The starting design was a 70-residue minibinder that lay against a protein tyrosine phosphatase with its first and second helices.

Target sequence: MVQSVLMVCLGNICRSPTAEAVLRRMAADAGLRLQVDSAGTGGWHVDKPPHPPAIRAAAARGYDLSALRARQVTERDFSRFDLIVAMDRDNLATLERLRPAGSGARLRLLLDYAGAACGGEVPDPYFTGDYETALDLIEAGCAGLVEALRRGCATQPQ

Starting binder sequence: QFNEQDLYQLKFFVYKVMKYSKDKKDLKFLMKKLEELEELAEKMDSGEFDEKSSEEVEEIIEEVIEVANQ

Predicted structure:
């Protein structure tokens, strides 16, 4: 049973902190007791708050990111979390390379939970400028993830 | 001359240069250029982007290319 989820993107200032807040909200609304955190594969932004446009876009939908601070994924995260969810395939490839031998954490792509967007990626709005599309996809992925968690199938092979 | 999409493309270029940089001073310099590009994009949103802003973008391009070519 998955009780802890880590959301991962490149910088941990746009996509993954948004996904953390969205998942935390949706899981709570569904009555799930879930530990949620986020991290980046890169370390350039460590200790910085989320990027201001990401904070604004999330706040407009009722998600408060302002207290979150960027951190980099470590090998210990593969022991600390049951499920690690990547925003795109580059994130996923980096996580596979970092994974310690014998670790139990499952790695998944967020949009594999998102029905019609299954197999897609969340574009990095830091480089596209499009925070609304990223947030729409994050909400779709997180909704599907909550349903999979509720049914006990979040780590099943797809 | 420059639109907002151009500034986001330039941010992507800066980030690619950072990815392959091993020099700590170059990384600090490139991070500062990302911040400057963000400020310039905000000027476009507020209608404050002028010819001086355009010159700043061109200077950033030249400086980043110089780092990329070393």
């Amino acid at each position: 049973m998955v009780q802890s989820v880590l959301m991962v993107c490149l910088g941990n200032i746009c996509r993954s902190p948004t996904a953390e807040a969205v998942l935390r909200r949706m899981a709570a609304d569904a009555g799930l007791r879930l530990q949620v955190d986020s991290a980046g594969t890169g370390g350039w932004h460590v200790d910085k708050p989320p990027h201001p446009p990401a904070i604004r876009a999330a706040a407009a939908r009722g998600y408060d990111l302002s207290a979150l601070r960027a951190r980099q994924v470590t090998e210990r995260d593969f022991s600390r979390f049951d499920l690690i969810v990547a925003m795109d395939r580059d994130n996923l490839a980096t996580l596979e390379r970092l994974r310690p031998a014998g670790s139990g954490a499952r790695l998944r792509l967020l949009l594999d939970y998102a029905g019609a967007a299954c197999g897609g990626e969340v574009p990095d709005p830091y480089f596209t400028g499009d925070y609304e599309t990223a947030l729409d996809l994050i909400e779709a992925g997180c909704a599907g993830l909550v349903e999979a968690l509720r049914r006990g199938c979040a780590t099943q092979p797809q | 001359q420059f639109n907002e999409q151009d500034l986001y493309q330039l941010k992507f270029f800066v980030y690619k240069v950072m990815k392959y940089s091993k020099d700590k001073k170059d990384l600090k310099f490139l991070m500062k250029k990302l911040e400057e590009l963000e400020e310039l994009a905000e000027k476009m949103d507020s209608g404050e982007f002028d010819e001086k802003s355009s010159e700043e973008v061109e200077e950033i391009i030249e400086e980043v290319i110089e780092v990329a070519n070393q």

On binder helix 1, Tyr8, Lys11, Phe12 and Tyr15 gathered around the target's Phe127, while Tyr15 and Met18 met the target's Trp44. On helix 2, Met31 rested against target His45, and Glu38 hydrogen-bonded to target His51. All structures and changes in binding described here were computed, not measured.

Due to Tyr8Arg and Glu38Arg, the first mutant's predicted interaction was severely undermined. Binder Tyr8 had covered target Phe127, Thr128 and Gly129, and Glu38 had held target His51. With two long, positive side chains in their place, the binder could not be positioned reliably. The starting design remained the incumbent, the best so far and the basis for the next mutant.

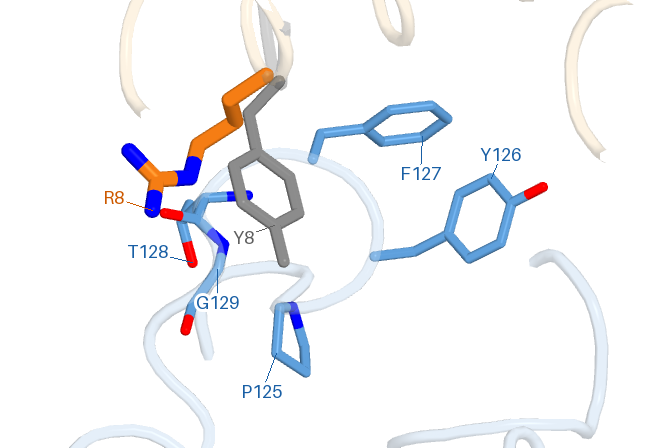
Tyr8Arg overlaid on the earlier pose near target Phe127 and Thr128, with the old side chain gray, the new one orange and target residues blue. Each close-up shows one of several predicted models, with close polar atoms joined by dashes; the discussion ignores those that don't recur across predictions.

Lys11Ile with Tyr15Ala was worth a look, because it greatly impaired predicted binding. Binder Lys11 had hydrogen-bonded to the backbone of target Tyr126, and Tyr15 had spanned target Leu10, Trp44 and Phe127. No trustworthy pose emerged, perhaps because isoleucine's side chain cannot donate that bond and alanine is too small to replace a ring.

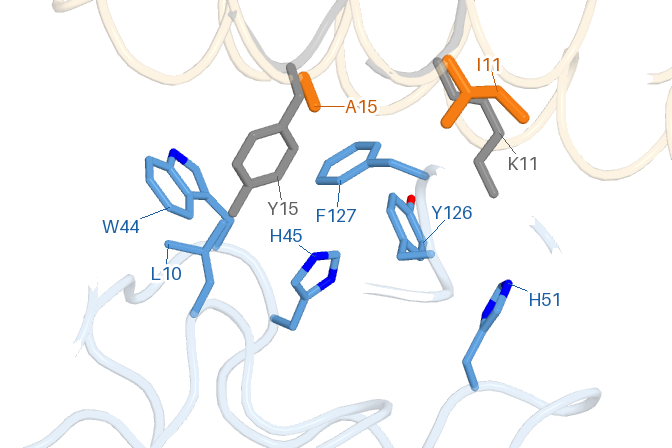
Lys11Ile and Tyr15Ala overlaid on the earlier pose near target Trp44, Tyr126 and Phe127.

When the binder took on Gln5Met and Glu38Met, its expected engagement fell sharply. Binder Gln5 had only grazed target Thr128, so losing Glu38's hydrogen bond to target His51 seemed the likelier cause, although the pose was uncertain and both mutations came together.

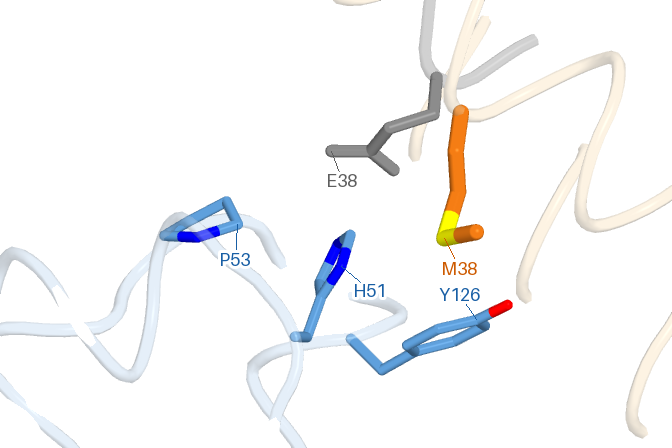
Glu38Met beside target His51, Pro53 and Tyr126.

Due to Tyr8Leu, the modelled interaction was reinforced. The smaller leucine kept contact with target Phe127 and Gly129 but gave up Thr128. Elsewhere, binder Met31 reached target Trp44, and Glu38 switched its hydrogen bond from target His51 to Tyr126, suggesting that a compact side chain let the helices settle differently. This mutant became the incumbent.

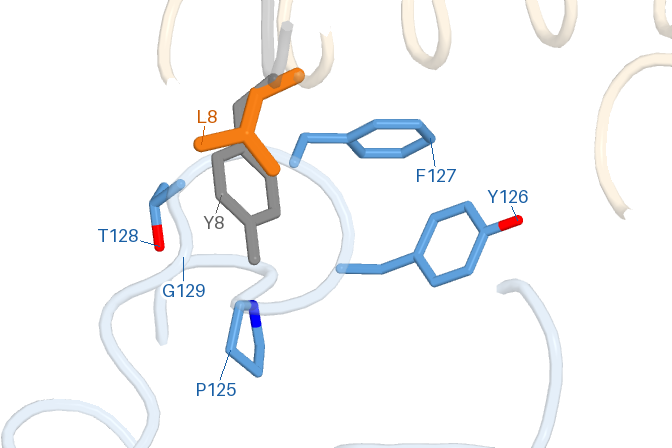
Tyr8Leu beside target Phe127, Thr128 and Gly129.

Glu38Met alone deserved attention, because it badly impaired computed binding. The binder's glutamate had lain against target His51 and Tyr126, hydrogen-bonding to the latter, and methionine left no dependable pose. This pointed to a need for a polar, probably acidic, group at position 38.

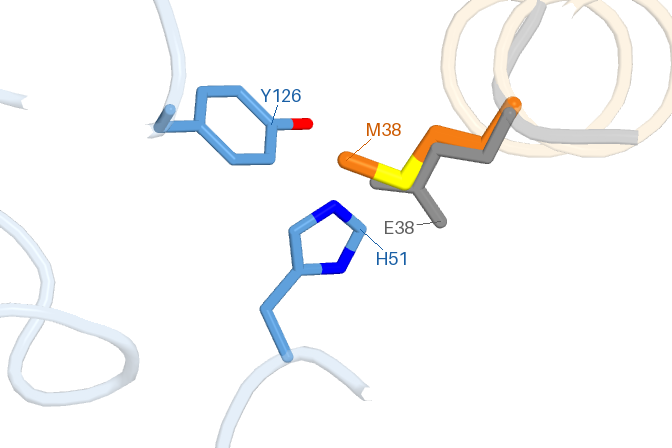
Glu38Met overlaid on the earlier pose near target His51 and Tyr126.

Once the binder acquired Leu27Gln and Met31Val, its predicted engagement was enhanced. On helix 2, Gln27 lay against target Trp44, which leucine had only brushed, while Val31 kept its Trp44 contact and let go of target His45. The pair may have fitted the indole ring better, though neither could be credited alone. Both joined Leu8 in the incumbent.

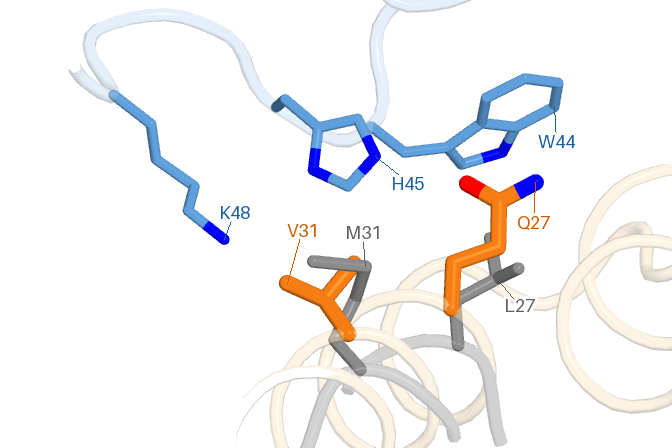
Leu27Gln and Met31Val near target Trp44, His45 and Lys48.

Owing to Phe12Met and Tyr15Leu, the computed interaction was greatly weakened. Binder Phe12 had leaned on target Phe127, and Tyr15 by now touched target Leu10, Trp44, Tyr126 and Phe127 while hydrogen-bonding to His45. The mutant could not be placed with confidence, suggesting that hydrophobicity alone did not replace this pair of rings.

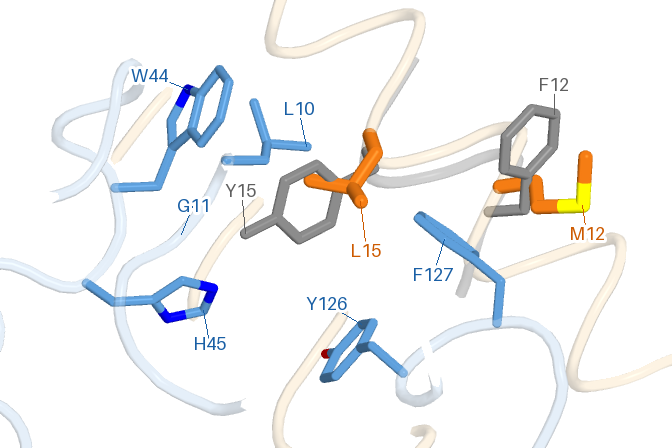
Phe12Met and Tyr15Leu near target Trp44, His45 and Phe127.

Met18Leu merited a look, because it left predicted binding about the same. Both side chains reached from helix 1 to target Trp44, which apparently accepted either medium-sized hydrophobic partner. The incumbent kept Met18.

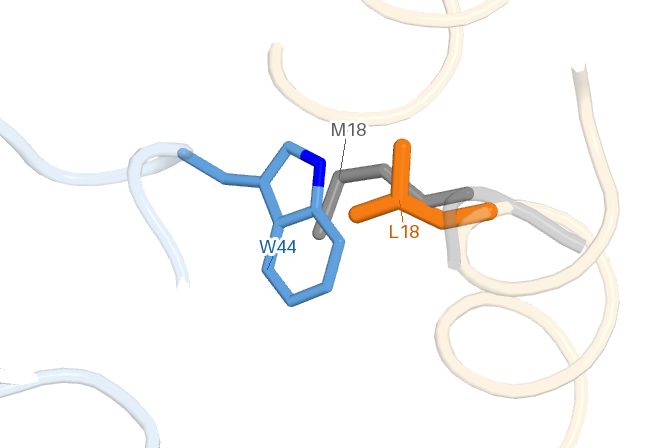
Met18Leu beside target Trp44.

When the binder took on Leu34Val, its expected engagement was severely impaired. Leu34, on helix 2, had merely skimmed target His45 and Tyr126, and valine skimmed only Tyr126. However, binder Leu8 lost target Gly129, and binder Tyr15 lost target Leu10. Leucine may have braced the helices in a way that shorter, beta-branched valine could not.

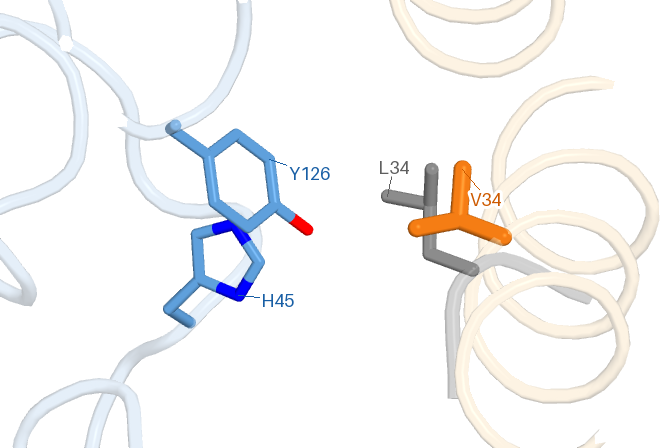
Leu34Val near target His45 and Tyr126.

Due to Gln27Leu and Ala41Gly, the modelled interaction was undermined. Restoring leucine reduced position 27 to a glancing contact with target Trp44. Binder position 41 had no lasting target contact either way, but flexible glycine could have destabilized helix 2.

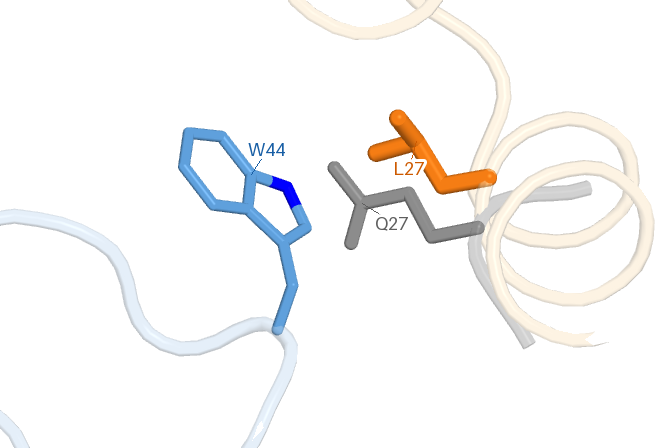
Gln27Leu beside target Trp44.

Leu8Ile with Tyr15Gln was worth examining, because it lowered predicted binding. The binder adopted a different pose, in which Ile8 left target Phe127 and Gly129 and just brushed target Arg97. Gln15 held none of the tyrosine's contacts, so hydrogen-bonding ability without a ring may have been insufficient, although isoleucine's branching could also have contributed.

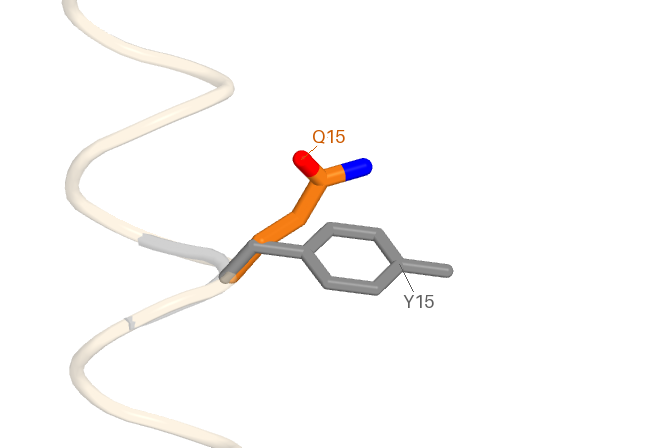
Tyr15Gln with the old binder overlaid on the new pose and no target residue near enough to draw.

With Leu8Tyr and Val14Ile in the binder, computed engagement dropped steeply. Tyr8 kept target Phe127 and Gly129 and even added Tyr126, while position 14 made no stable target contact in either form. The contacts did not explain the loss, but it agreed with the earlier preference for Leu8.

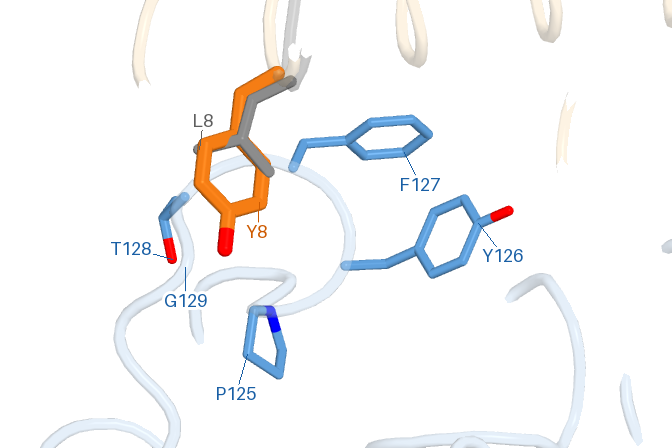
Leu8Tyr near target Tyr126, Phe127 and Gly129.

As a result of Met18Ile and Lys19Trp, the predicted interaction was weakened. Both helix 1 positions touched target Trp44 before and after, leaving the cause unclear. Branching at 18, or added bulk and lost charge at 19, might have been responsible.

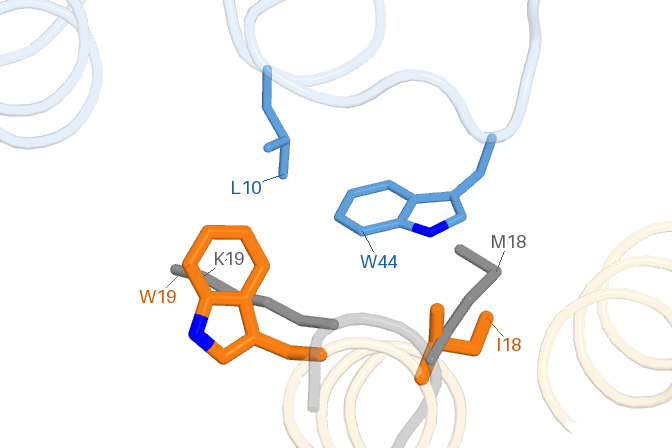
Met18Ile and Lys19Trp near target Leu10 and Trp44.

Phe12Glu with Leu34Gln deserved a look, because it greatly reduced modelled binding. Glu12 still met target Phe127 and Gln34 settled against target Tyr126, but binder Tyr15 lost target Tyr126 and His45, including its hydrogen bond. Putting polar groups in two formerly hydrophobic places may have unseated that tyrosine.

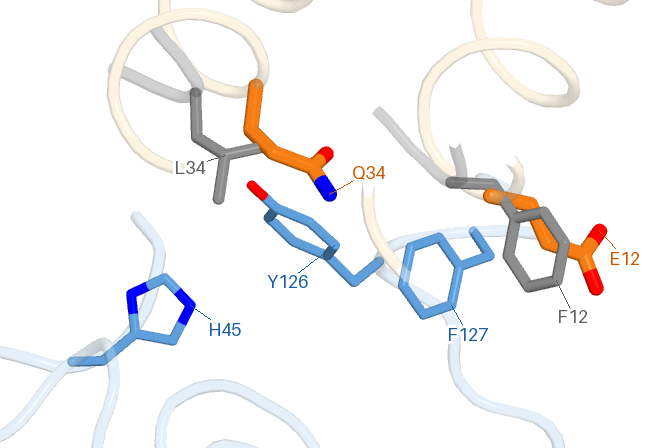
Phe12Glu and Leu34Gln near target His45, Tyr126 and Phe127.

When the binder took on Met18Trp and Gln27Met, its expected engagement was heavily impaired. Trp18 stayed on target Trp44 and binder Leu34 gained contact with it, but Met27 came away from the target. Binder Tyr15 again lost its hold on target His45 and Tyr126, possibly because the bulky tryptophan shifted the binder.

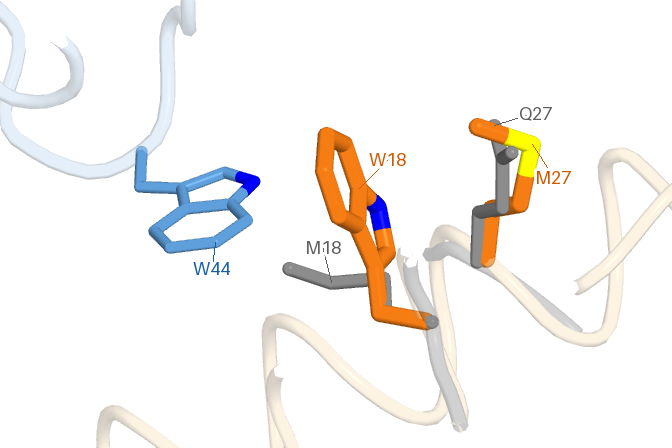
Met18Trp and Gln27Met beside target Trp44, with the old binder overlaid on the new pose.

Due to Phe12Arg and Glu38Asp, the predicted interaction was reinforced. Arg12 still lay against target Phe127 and added a hydrogen bond to its backbone, while binder Lys11 regained contact with that residue. The shorter Asp38 preserved the contact with target His51 and the hydrogen bond to Tyr126. Arginine's long stem and polar tip plausibly suited a ring beside exposed backbone, though the two contributions were not separated. Both mutations were kept.

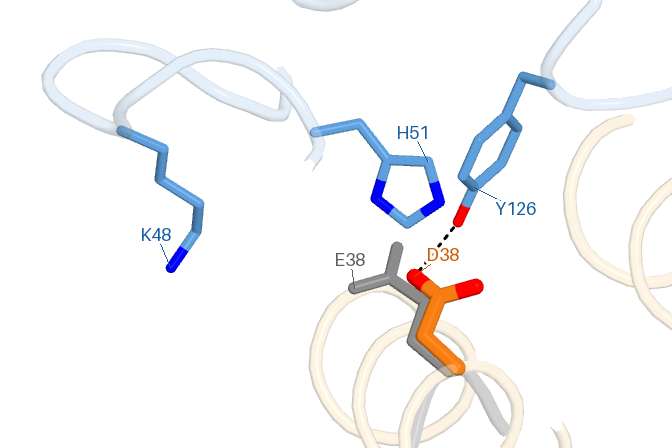
Glu38Asp near target Lys48, His51 and Tyr126.

This mutant was the best design overall. It carried Tyr8Leu, Phe12Arg, Leu27Gln, Met31Val and Glu38Asp, had a confidently modelled interface, and was predicted to bind far better than the start.

Final binder sequence: QFNEQDLLQLKRFVYKVMKYSKDKKDQKFLVKKLEELDELAEKMDSGEFDEKSSEEVEEIIEEVIEVANQ

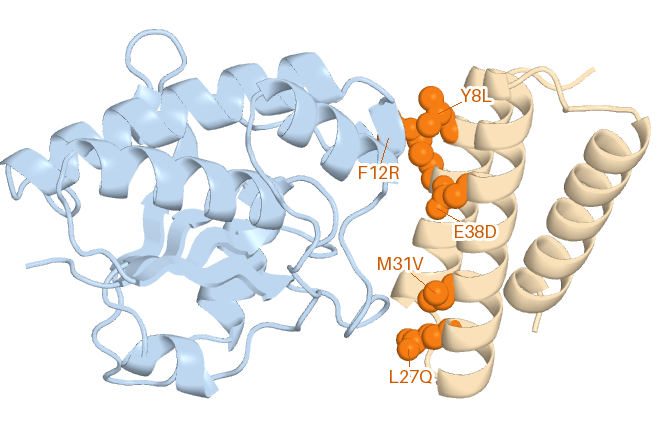
The final complex, with the target pale blue, the binder pale orange and side chains that differ from the start as orange spheres.

Taken together, the predictions favored a binder that bridged the target's Trp44 and its Tyr126 and Phe127 with Tyr15, which also hydrogen-bonded to target His45. Around target Phe127, they favored leucine at 8 and long donors to the target backbone, Lys11 and Arg12. Around target Trp44, they favored methionine or leucine at 18, with Lys19 alongside, and Gln27 paired with Val31, although Gln27 was not among the final contacts. Helix 2 did best with leucine at 34 and an acid at 38. Its Glu35 and Glu42 formed salt bridges with target Lys48 and Arg56, respectively, but were never varied.

The predictions argued most directly against methionine at 38 and valine at 34. On the evidence of paired mutations only, they also discouraged replacing Tyr15, placing tryptophan at 18 or 19, and combining an acid at 12 with a polar residue at 34.